The binder covers a patch on a Halorussus protein containing a halobacterial output domain, where a short helix lies beside an exposed β-strand edge, with charged loops at either end. The structures and binding outcomes here come from computer prediction, and none has been measured.

Target sequence: MNEDNTVQILATDPEDGTYRVTYSYPSDPPSIAVPLAIVEMTDSDVMDLRPLYEATEVDPDALDDLFRPTASGAVRECNVTFRYHGYEVTVKSYGRIVIRETVFQ

Starting minibinder: SDDIAEAVRIIARLLKGENVRIEFNLPLEAFRAFIPGYEEDPDDPNAIIVPVPLDDGELVPLRLRADGTGRTTAEPLPQ

In silico complex, binder last:
Amino acid sequence: MNEDNTVQILATDPEDGTYRVTYSYPSDPPSIAVPLAIVEMTDSDVMDLRPLYEATEVDPDALDDLFRPTASGAVRECNVTFRYHGYEVTVKSYGRIVIRETVFQ
Amino acid sequence: SDDIAEAVRIIARLLKGENVRIEFNLPLEAFRAFIPGYEEDPDDPNAIIVPVPLDDGELVPLRLRADGTGRTTAEPLPQ
């Protein structure tokens, strides 16, 4: 159901340019949730974003597998960090993504 | 456990890209306990080297390193 699509930007921290995003696995696995979050953050047309497999070195199926709950319902506690569309993206356990704007010195 | 071995196989697929960083909230000892066939990193006593077979038969060597806070980072080794 479309009402189960739960990619949401919960908060921004203007002091460090951080966007905190939630998603619901398996409705929106991280490989889908990350581009959707970028669209929401930038008010972009989704047709203008390149998918992860094209724009990054990240294997989207491996990313999704890492965060899939195991058969017992356990969740691996890990962080995966990569760059996508000029942002630093960290996919975290328990349906969280942190997206940070790149800062010039 | 089987869960740790599966995680290592997944991260070998992820770390074919050189701009991907992975951290686990597990001490290095958890990986030592459940991954057979690792070697100690001769250059870093806080790291191990794991040869990970992928589905295509390629062996991908990974370095798992303790970060000093009870977590473990994963990185590929250069070919």

The binder's first helix rests I10, R13 and L14 on the target helix around A62, L63, D65 and L66. Its first strand, with the following loop residue (R21 to N25), pairs backbone to backbone with target E77, N79 and T81. Binder E18 and N19 meet the target loop at E57. Each mutant is made from, and compared with, the baseline, meaning the best design so far.

## Mutant 1: positions 10 and 19

The short version for I to Q at position 10 plus N to Q at position 19: likely worse binding. Q10 keeps isoleucine's contacts with target A62, D65 and L66, but puts a polar amide against largely nonpolar surface, a plausible cost. Q19 loses the backbone hydrogen bond to target E57 and only grazes T81 and F82. The two effects can't be separated.

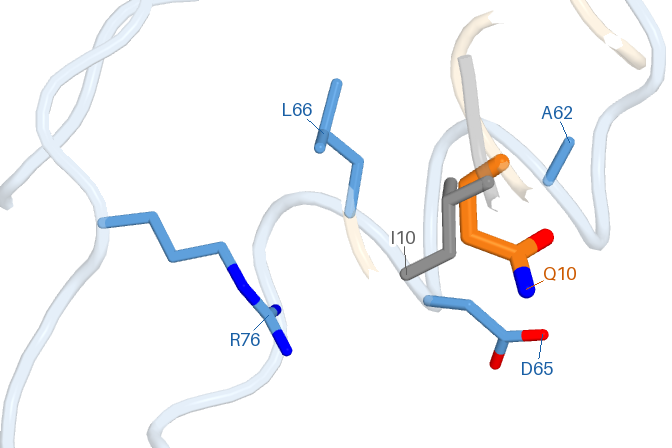
I to Q at position 10 near target A62, D65, L66 and R76, with the old side chain gray, the new one orange and target residues blue. Only one of the repeated predictions is pictured each time, with dashes for its possible hydrogen bonds; some don't hold up in repeat predictions, and the text doesn't count them.

## Mutant 2: positions 13 and 21

Changing R to Y at position 13 and R to V at position 21 probably makes no difference to binding. The arginines' salt bridges, to target D65 and E88 respectively, both go. Y13 just brushes the target, while V21 keeps the backbone pairing with target T81. Exposed salt bridges compete with water, which may be why these seem dispensable.

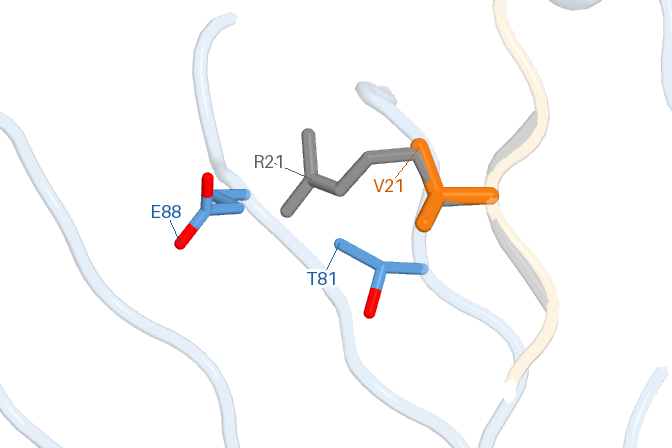
R to V at position 21, with target T81 and E88.

## Mutant 3: positions 23 and 71

The variant with E to K at position 23 and R to E at position 71 is predicted to bind the target about equally well. Position 23 holds target N79 through its backbone, which lysine does just as well. Position 71, in a loop, has no lasting target contact with either charge.

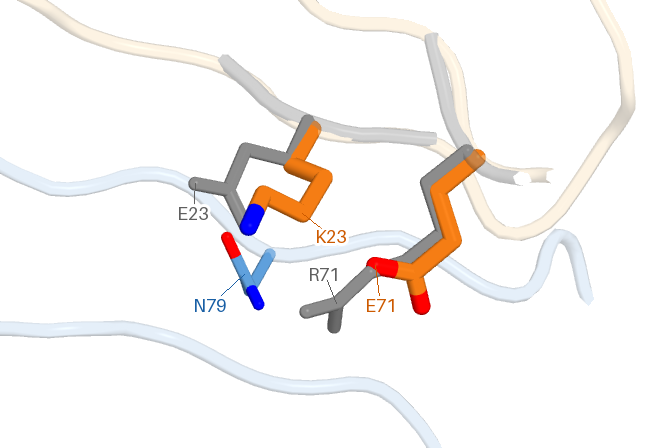
E to K at position 23 and R to E at position 71, with target N79.

## Mutant 4: positions 13, 21 and 25

With R to H at position 13, R to N at position 21 and N to K at position 25, the binder should bind as avidly as the baseline. The arginine salt bridges disappear again, along with N25's side-chain hydrogen bond to target E77. Backbone pairing with target T81 and E77 survives, suggesting that it matters more than these side chains.

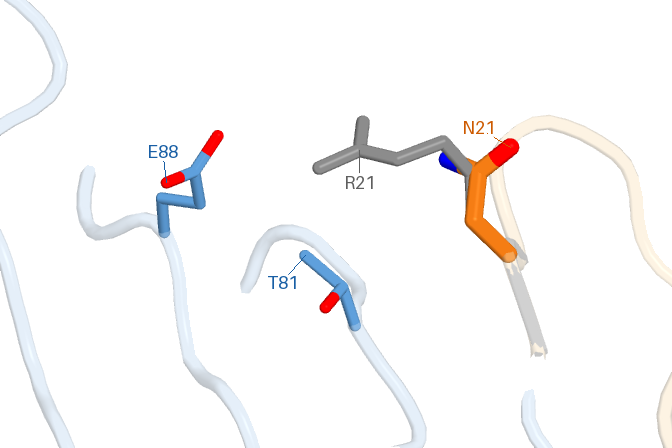
R to N at position 21, with target T81 and E88.

## Mutant 5: positions 25 and 48

The short version for N to F at position 25 plus I to V at position 48: likely no change. F25 trades the side-chain hydrogen bond to target E77 for broader contact reaching C78 and N79, and binder E23 picks up a hydrogen bond to that N79. Position 48 stays off the interface. The extra contact brings no evident net benefit.

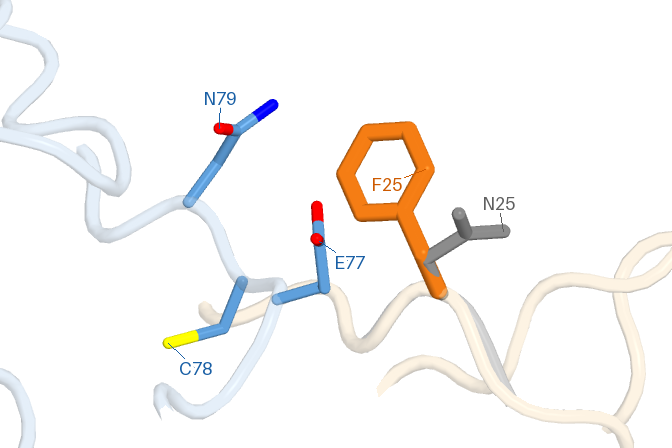
N to F at position 25, with target E77, C78 and N79.

## Mutant 6: positions 10, 13 and 17

Combining I to W at position 10, R to G at position 13 and G to K at position 17 probably impairs binding severely. The complex can't be modelled reliably, so there are no new contacts to read. Tryptophan may crowd the target helix, glycine may weaken the binder's helix, or the loop near target E57 may need its glycine.

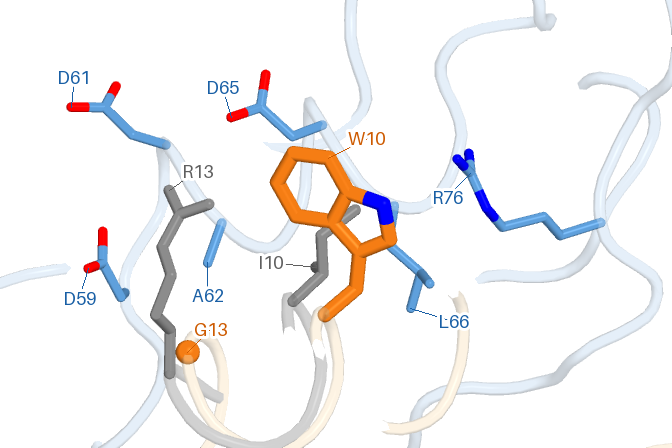
I to W at position 10 and R to G at position 13, with target residues including A62, D65 and L66.

## Mutant 7: positions 7 and 14

The variant with A to M at position 7 and L to K at position 14 is predicted to bind the target worse. M7 makes fuller contact with target R76. K14 leaves target L63 and lies against D59 and A62, while binder R13 and R21 lose their salt bridges and L15 and V20 gain contacts. My reading is that a charge suits this nonpolar spot poorly and the interface shifts around it.

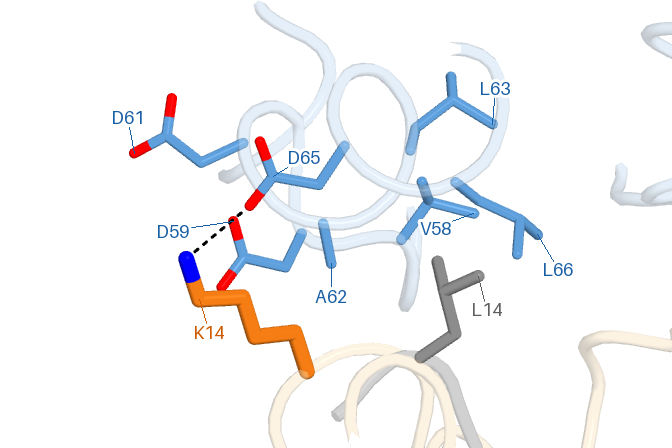
L to K at position 14, with target residues including D59, A62 and L63.

## Mutant 8: positions 16 and 19

With K to R at position 16 and N to G at position 19, the binder should bind more avidly than the baseline. Position 16 has no stable target contact either way. G19 gives up the backbone hydrogen bond to target E57, as Q19 did, and binder E23 gains a hydrogen bond to target N79. The contacts don't really explain the gain, though glycine might ease the loop's turn. Both mutations carry forward.

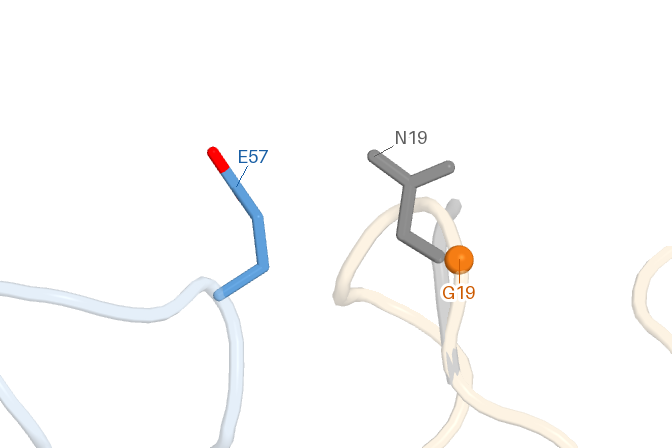
N to G at position 19, with target E57.

## Mutant 9: positions 7 and 23

The short version for A to V at position 7 plus E to D at position 23: likely no change. V7 leans on target R76, which alanine hardly reaches. The shorter D23 keeps the backbone and side-chain hydrogen bonds to target N79 and sits more snugly against it. The baseline stays.

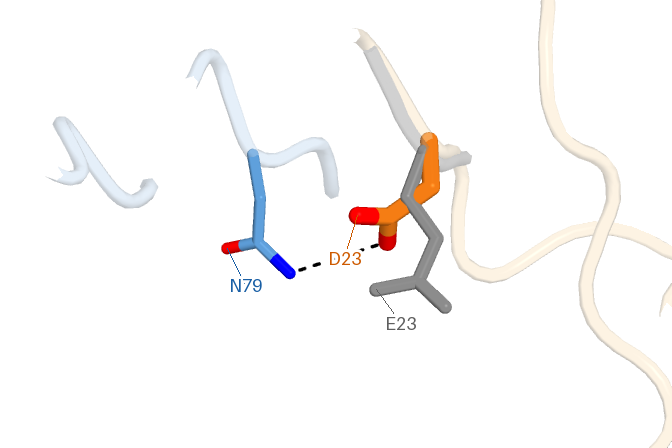
E to D at position 23, with target N79.

## Mutant 10: positions 14, 18 and 22

Changing L to F at position 14, E to M at position 18 and I to H at position 22 probably impairs binding badly. No trustworthy bound structure emerges. In the baseline, L14 nestles against target A62, L63 and L66, I22 covers V80, and E18 only skims E57. A bulky ring and a polar histidine could disrupt that hydrophobic center, but this is conjecture.

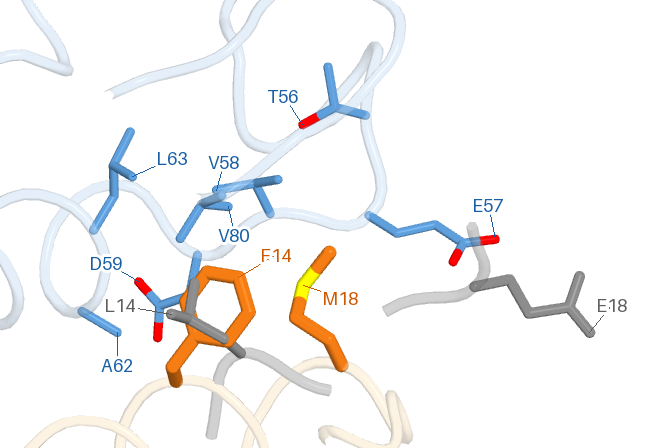
L to F at position 14 and E to M at position 18, with target residues including E57, A62, L63 and V80.

## Mutant 11: positions 13, 14 and 25

The variant with R to M at position 13, L to E at position 14 and N to H at position 25 is expected to bind the target far worse. E14 loses target L66 and, despite hydrogen bonding to the L63 backbone, puts a carboxylate on a nonpolar patch with acidic neighbors. The salt bridge to target D65 and side-chain hydrogen bonds to E77 and N79 also go. Since positions 13 and 25 have tolerated other substitutions, E14 is the main suspect.

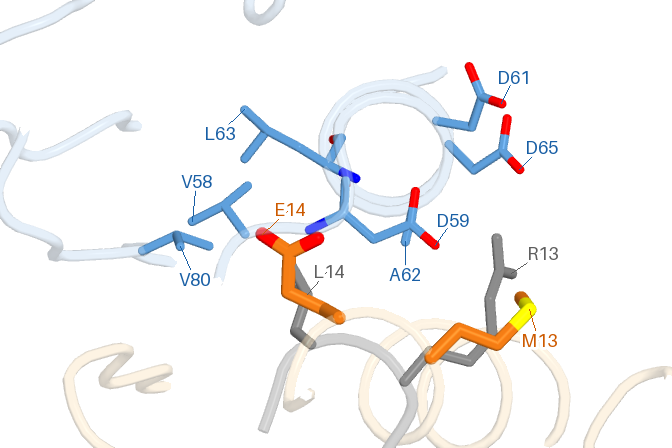
L to E at position 14 and R to M at position 13, with target residues including A62, L63 and D65.

## Mutant 12: positions 23 and 61

With E to L at position 23 and P to R at position 61, the binder should bind more avidly than the baseline. L23 keeps the backbone pairing with target N79 but drops the side-chain hydrogen bond. Binder R61, in the third strand, stays clear of the target, and binder I11 now reaches target L66. Replacing proline might steady that strand, although the contacts leave the cause open. This becomes the baseline.

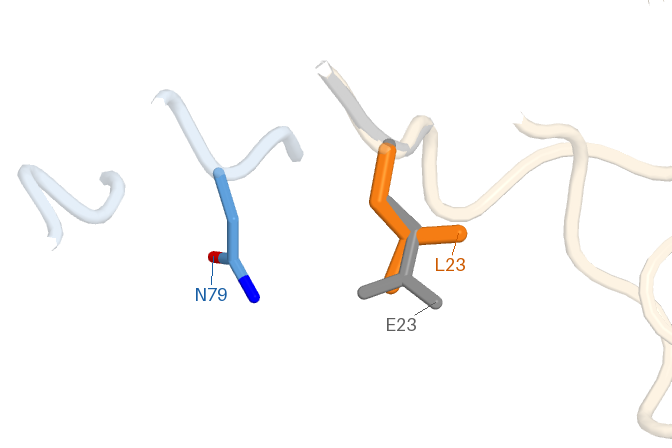
E to L at position 23, with target N79.

## Mutant 13: positions 11 and 14

The short version for I to W at position 11 plus L to F at position 14: likely much worse binding. W11 still meets target L66, while F14 loses L63 and spreads toward D59 and V80. Binder F24 comes off target L66, and hydrogen bonds from binder E18 and N25 break. The larger rings seem to overfill the space between the helices.

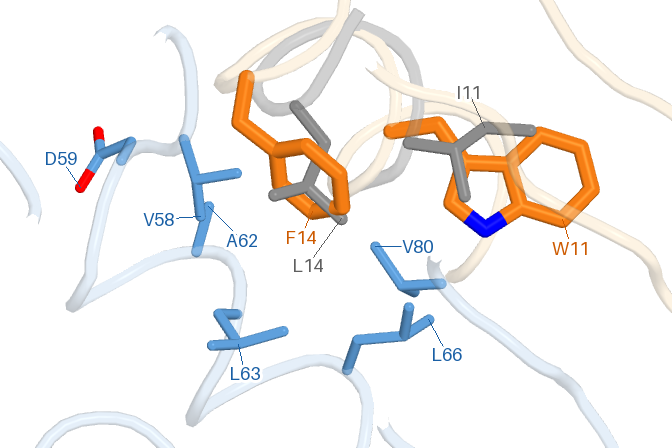
L to F at position 14 and I to W at position 11, with target residues including A62, L63, L66 and V80.

## Mutant 14: positions 22 and 23

Changing I to V at position 22 and L to E at position 23 probably makes no difference to binding. V22 still covers target V80, and E23 restores the hydrogen bond to N79. Binder E18 loses a backbone hydrogen bond to target E57 but also escapes its negative charge. Undoing L23 at no apparent cost hints that R61 matters more in mutant 12.

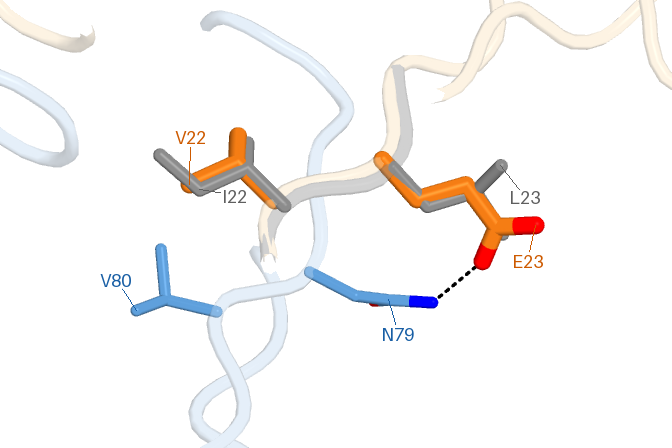
L to E at position 23 and I to V at position 22, with target N79 and V80.

## Mutant 15: positions 18, 23 and 24

The variant with E to R at position 18, L to E at position 23 and F to M at position 24 is predicted to bind the target better. R18 turns a like-charge encounter with target E57 into a salt bridge, keeping the backbone hydrogen bond. E23 again bonds to target N79. M24 stays on target C78, but both it and binder I11 let go of L66. The charge reversal is an appealing explanation, though it isn't tested alone. All three mutations carry forward.

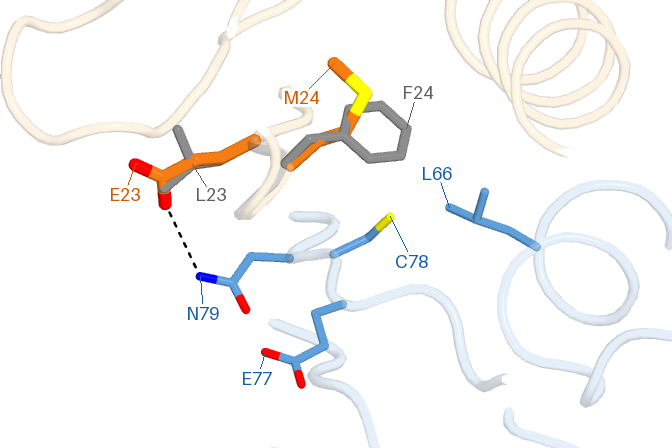
L to E at position 23 and F to M at position 24, with target L66, E77, C78 and N79.

## Mutant 16: positions 2 and 22

With D to S at position 2 and I to V at position 22, the binder should bind as avidly as the baseline. Position 2 makes no persistent target contact. Valine again substitutes for isoleucine on target V80, and binder V20 gains contact with target V58, so either branched side chain seems adequate.

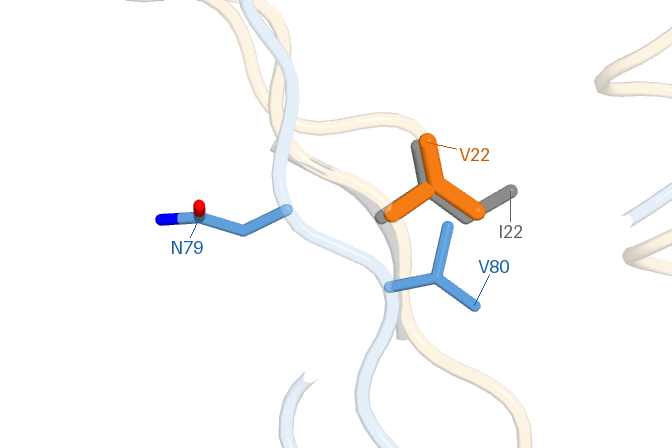
I to V at position 22, with target N79 and V80.

## Mutant 17: positions 21 and 25

The short version for R to Y at position 21 plus N to T at position 25: likely no change. Y21 lies on target T81 without the salt bridge to E88, and T25 keeps only its backbone bond to E77. The strand pairing once more appears indifferent to these side chains.

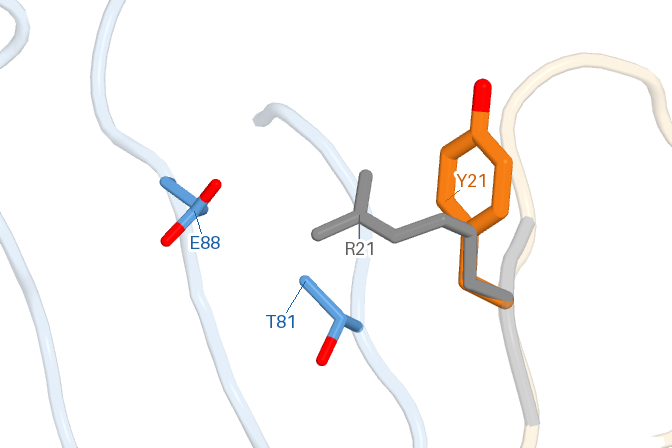
R to Y at position 21, with target T81 and E88.

## What this target wants

The best design overall is mutant 15, with a confidently modelled interface and far better predicted binding than the start. It carries K to R at position 16, E to R at 18, N to G at 19, F to M at 24 and P to R at 61.

Final sequence: SDDIAEAVRIIARLLRGRGVRIEMNLPLEAFRAFIPGYEEDPDDPNAIIVPVPLDDGELVRLRLRADGTGRTTAEPLPQ

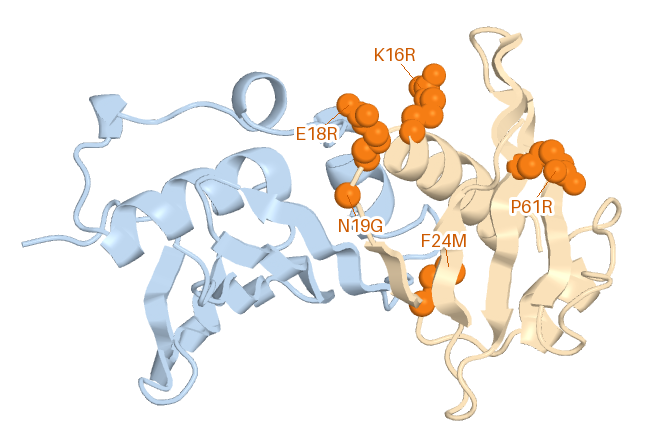
The whole final complex, with the target pale blue, the binder pale orange and side chains that differ from the start as orange spheres.

The predictions favor a medium-sized aliphatic center: binder I10 and L14 against target A62, L63 and L66, and I or V at position 22 over target V80. Position 24 can be F or M against target C78.

They also favor intact backbone pairing from binder positions 21, 23 and 25 to target T81, N79 and E77. The side chains there can vary widely, and the salt bridges to target D65 and E88 look optional. R18 facing target E57, G19 with R16, and R61 all belong to predicted improvements, though none has isolated credit.

The things to avoid are charge at position 14, a polar residue at 10, and large aromatics at 10, 11 or 14. These only appear alongside other mutations, but every mutant containing one is predicted to bind worse.